Designing a minibinder against a Nudix hydrolase domain

The target is a Nudix hydrolase domain-containing protein from Candidatus Falkowbacteria. Its site includes an acidic stretch around D41 and E42, a loop from G25 to L30, and a segment from D106 to L109.

Target sequence: MKENLTKVAFVYLQKDNKVLLLQEGGQLALGLWCVPGGHVDEGESFEQAAIRETVEESGYQVSLEKIIYQSLISNTEYKGGPRDTKEVELVIFKGVIIGGELKIDDQALDLKWFTKEEATKLPLRWGLLKNLILNN

Starting binder, 84 residues: MELTPAQEREFVEARRDLPREFRKLKKRSGRALYYELAAENPEVAANPLGPAMEKVRQIGAPIDEVIDREFDRRLAEALARVAQ

A model of the two together, with the target as the first chain:
């Protein structure tokens, strides 16, 4: 059986010079901070997954402006793929809040808006997030 | 593999819904373990990259393995029903 490529979609949300981050509850990324997002399920586009995961994890309904990061990364760097995943196609969208209200799910440890300065000092899930935050 | 349309729908739902369910179960399990151990040792929350948090991850890894075995069992059962 060929090793699976896992597809994941995340959303970068910025409001009043702050970025929305959640603190991960899953074992591989436990305690690390990330943008909302997750797996692209069967039958879903990257866009559909990004929107679905964002409302589930943050309470916010979003529209997507553009892709601000897209790369193939190792599952080791991703910290959360299925056991047999070797590579992860990671897509991060810049999004705009169009509805809803801030509401943490029952999976994350915390959900907060941070200034960019605060965010770049956090223990971030992926090394790429620091540059993403600084450049957007 | 040749499946009827009804079998294909059930197969897709099992391959989408079941993995989604178990991913959430792992996250909830990790969250619960974290709060229990952080209440006992404040170093867990104070330094998520430190050795106290690494011990939490080590305790959680066997729990994830149990969840993975149950996922594998449930997926195999779902696929067996489709193939009949």

Structures and outcomes are all computed, and none has been confirmed by experiment. Each trial alters the parent, meaning the best design so far. Changed positions always belong to the binder.

1. What does R to M at position 28 do, where the first helix forms a salt bridge with target D106? Predicted affinity decreases. Methionine still lies against D106 but cannot pair with its charge, the likely cost.

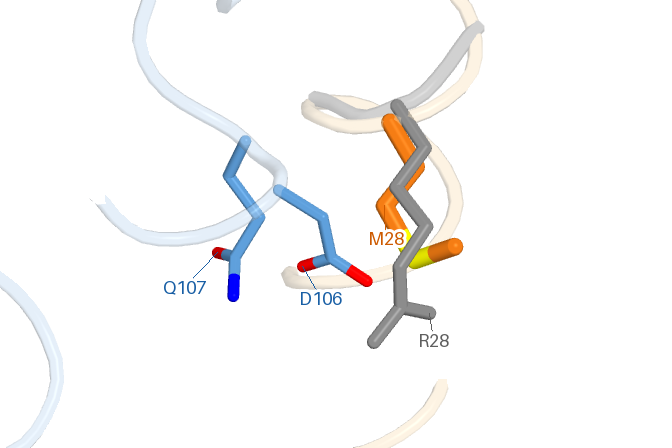
R to M at position 28 beside target D106 and Q107, with the old side chain gray, the new one orange and target residues blue. Here and below, any dashes link polar atoms that lie close in one sampled model; the discussion ignores those that don't recur across predictions.

2. How do R to V at position 23 and D to E at position 68 fare? Binder R23 hydrogen-bonds to target H39 and pairs with D41, while binder D68, in the third helix, pairs with target R83. The design is predicted to bind far worse. Glutamate keeps its salt bridge, but valine only grazes H39, making the missing arginine the likelier cause.

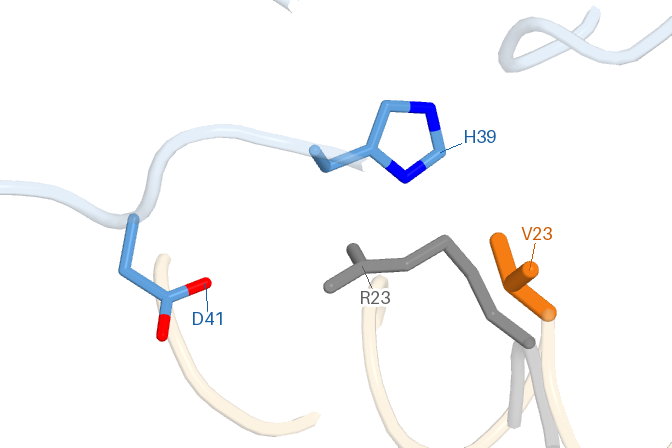
R to V at position 23, with target H39 and D41.

3. What about R to F at position 23, with L to M at position 33, which only brushes target Q27? This comes out far behind in the prediction. Methionine remains marginal. Phenylalanine rests against target H39, G81 and P82, but bulk apparently cannot replace arginine's hydrogen bond and salt bridge.

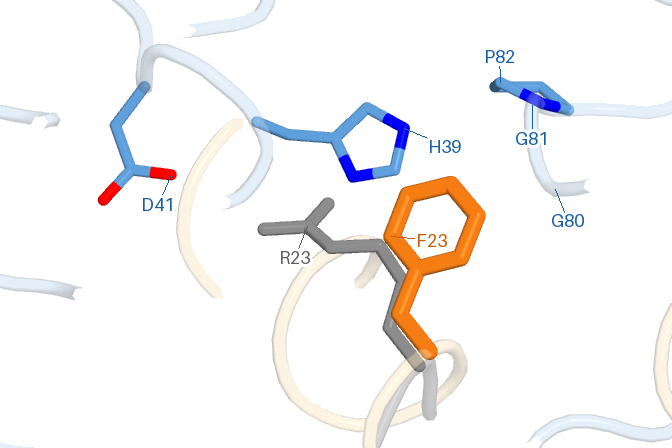
R to F at position 23, with target H39, D41, G80, G81 and P82.

4. What follows from G to N at position 30, where the first helix skims target G25, Q27 and L30? The result is expected to be a stronger binder and becomes the parent. Asparagine sits against Q27 and hydrogen-bonds to it. A side chain that reaches this loop probably helps, even though some contacts elsewhere lapse.

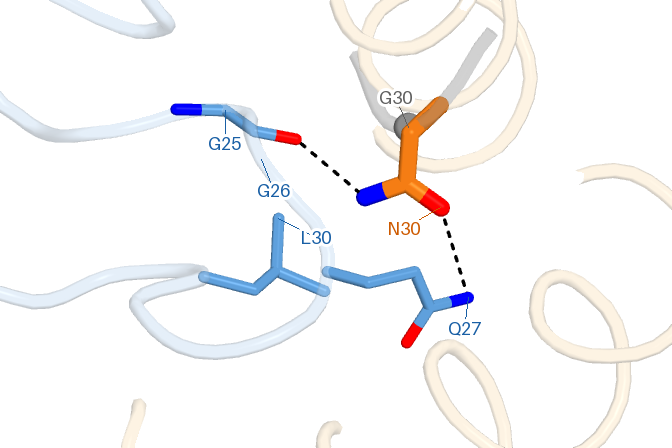
G to N at position 30, with target G25, G26, Q27 and L30.

5. How do R to E at position 16, R to K at position 28 and Y to M at position 35 combine? The originals respectively touch target D41 and E42, pair with D106, and hydrogen-bond to the L109 backbone. Predicted affinity decreases sharply. Lysine keeps the salt bridge, but glutamate brings negative charge beside E42 and methionine hardly reaches L109. Repulsion and lost contact may both contribute.

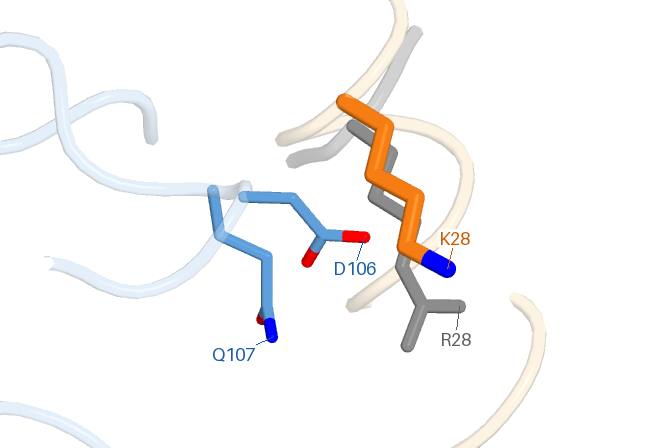
R to K at position 28, with target D106 and Q107.

6. And N to K at position 30, where asparagine hydrogen-bonds to target Q27? Predicted binding is about level, so the parent stays. Lysine lies along target G25, Q27 and L30 without that bond, suggesting that contact with the loop matters more than one particular interaction.

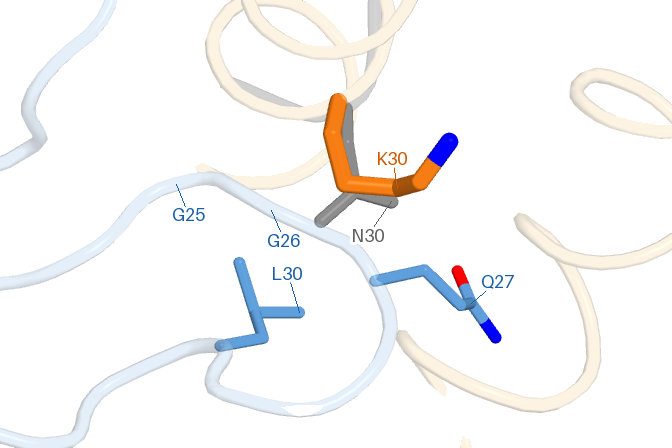
N to K at position 30, with target G25, G26, Q27 and L30.

7. What comes of P to R at position 19, L to M at position 37 and G to D at position 60? The first two have no lasting target contact, while the glycine, in the third helix, makes a backbone hydrogen bond with target Q27. The trio is predicted to boost binding and is carried forward. Arginine pairs with target E42, aspartate brushes L30 and methionine makes no steady contact. The added salt bridge and the removal of a helix proline are plausible reasons, though neither is isolated.

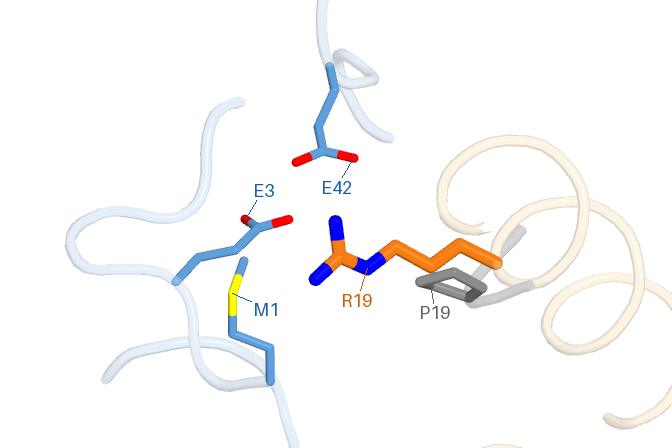
P to R at position 19, with target M1, E3 and E42.

8. What happens with R to K at position 16 and K to R at position 24, which touch target D41 and Q107 respectively? The design is expected to be a much weaker binder. Both contacts survive and the new arginine even pairs with target E56. Binder R31 loses a hydrogen bond to the D106 backbone, but the contacts do not explain so large a drop.

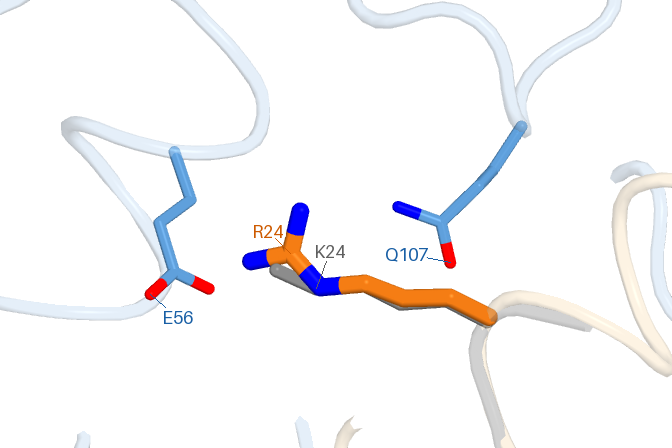
K to R at position 24, with target E56 and Q107.

9. Where do E to R at position 36, K to A at position 55 and D to G at position 60 lead? Only the aspartate touches the target, lightly, at L30. The set comes out behind in the prediction. Glycine grazes target Q27, the other two stay clear, and binder N30 and R31 lose hydrogen bonds to the target backbone. Glycine may loosen the third helix, but the blame cannot be assigned.

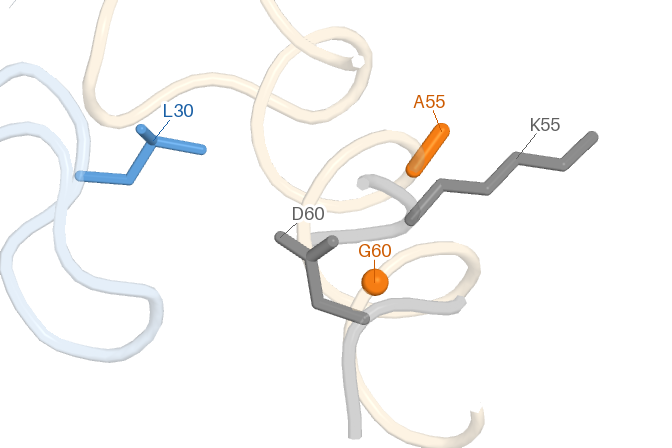
D to G at position 60 and K to A at position 55, with target L30.

10. What does E to R at position 36, away from the target, do alone? Predicted affinity is essentially unchanged, and the parent stands. Arginine finds no partner either, so the previous loss probably involves position 55 or 60.

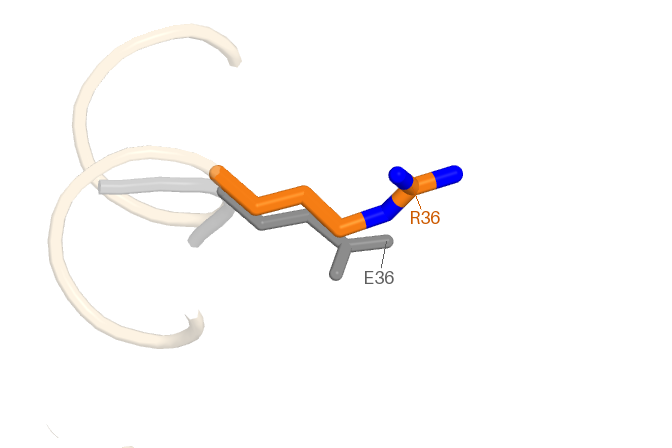
E to R at position 36, with no target residue near enough to draw.

11. How about Y to F at position 35, which rests on target L109, with V to I at position 44, outside the interface in the second helix? The prediction is roughly a tie, and neither is kept. Isoleucine stays clear and phenylalanine still meets L109, suggesting that the hydroxyl is dispensable.

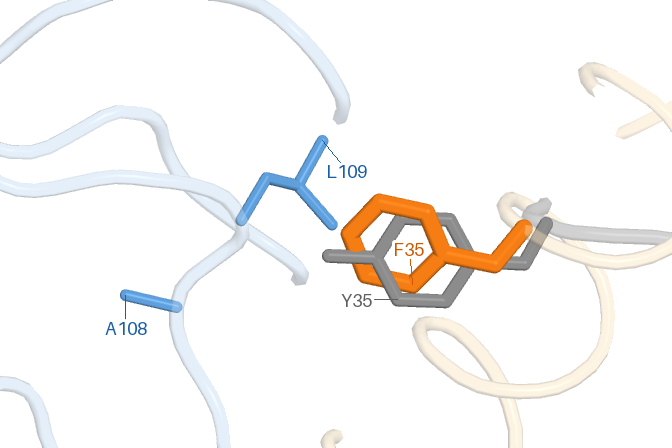
Y to F at position 35, with target A108 and L109.

12. What results from K to R at position 24, K to V at position 26 and K to R at position 27? Binder K24 and K27 flank target Q107, while K26 has no steady contact. The design is predicted to bind much worse. No reliable bound arrangement emerges, leaving no contacts to interpret, though arginine at position 24 features in an earlier large loss too.

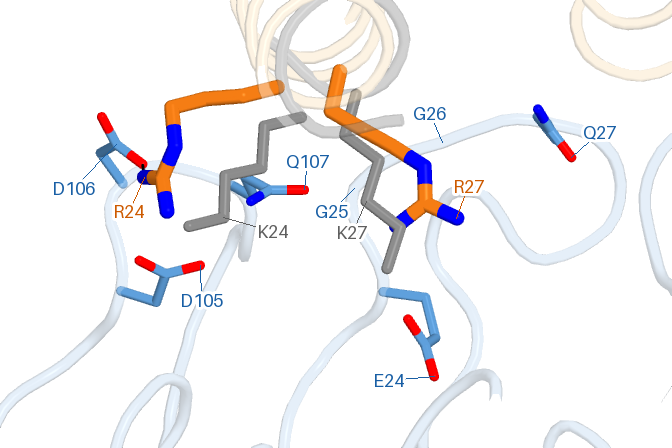
K to R at positions 27 and 24, with target E24 to Q27 and D105 to Q107.

13. What is the effect of Y to M at position 34, P to Q at position 48 and M to S at position 53? The tyrosine touches target L30 and L109, the loop proline G31, and the third-helix methionine L30. Predicted affinity decreases steeply. The binder shifts, glutamine and serine lose contact, and the new methionine reaches only L30. Thinning this nonpolar cluster probably unseats the binder.

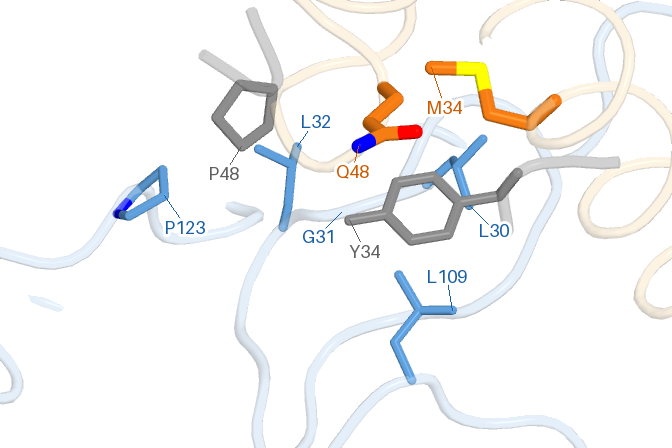
Y to M at position 34 and P to Q at position 48, with target L30, G31, L32, L109 and P123.

14. How do R to L at position 31 and D to E at position 72 turn out? Binder R31 hydrogen-bonds to the target backbone at G25, D106 and A108, while D72 pairs with target R83. Together they are predicted to diminish binding greatly. Leucine touches Q107 and L109 without those bonds, and glutamate loses R83. Either polar loss could matter.

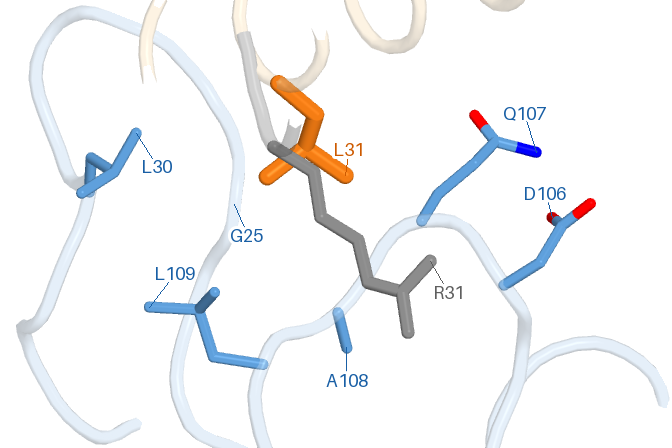
R to L at position 31, with target G25, L30 and D106 to L109.

15. What of R to S at position 23, Y to F at position 34 and D to L at position 60? The originals respectively engage target H39 and D41, lie on L30 and L109, and brush L30. The design comes out well behind in the prediction. Phenylalanine keeps both contacts and leucine stays peripheral, but serine reaches nothing, again implicating the loss of binder R23.

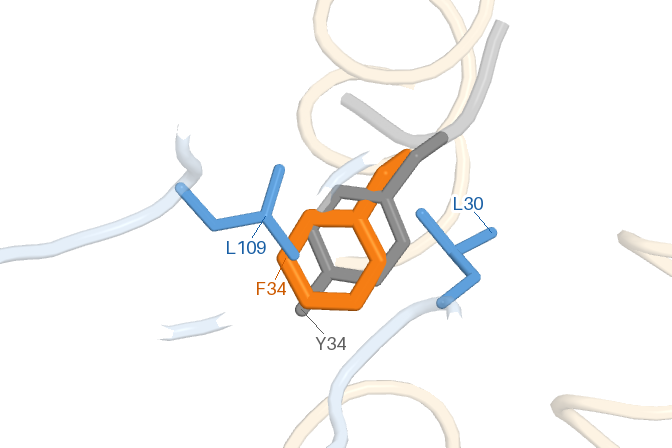
Y to F at position 34, with target L30 and L109.

16. What happens with E to A at position 13, which has no steady contact, and D to N at position 64, which grazes target Q27? The pair is predicted to bind better and is kept. Alanine stays clear, asparagine settles against Q27, and binder K27 gains contact with target G25 and G26. A closer fit to this loop, or less negative charge near an acidic site, could explain it.

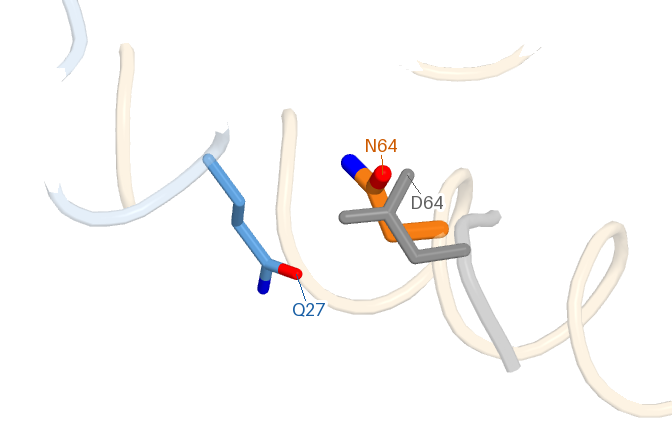
D to N at position 64, with target Q27.

The best design combines the changes from trials 4, 7 and 16, and is expected to be a far stronger binder than the start.

Final sequence: MELTPAQEREFVAARRDLRREFRKLKKRSNRALYYEMAAENPEVAANPLGPAMEKVRQIDAPINEVIDREFDRRLAEALARVAQ

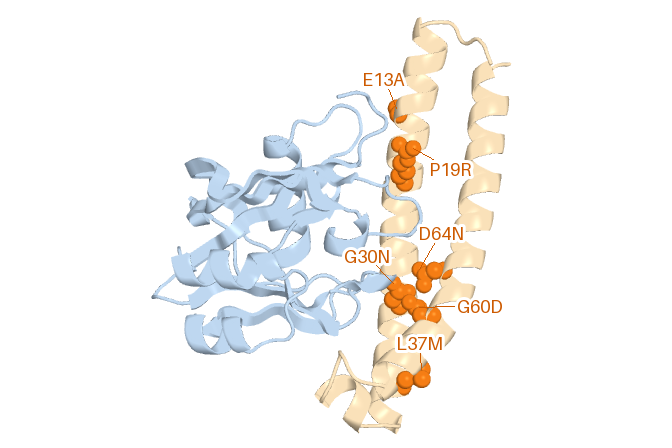
The final complex, with the target pale blue, the binder pale orange and side chains that differ from the start as orange spheres.

What does this target want? The predictions favor a positively charged first helix, with arginines at positions 19, 23 and 28 pairing with target E42, D41 and D106, and another at 31 bonding to the backbone around A108. They favor asparagine or lysine at position 30, aromatic rings at 34 and 35 against target L109, and nonpolar residues at 48 and 53 near target G31 and L30. The best design also sets binder N64 against target Q27, and binder D68 and D72 against target R83.

The clearest change to avoid is removing the charge at position 28. Judging from combined changes, the predictions also disfavor replacing binder R23 or R31, putting acid at position 16 or arginine at 24, and thinning the nonpolar cluster.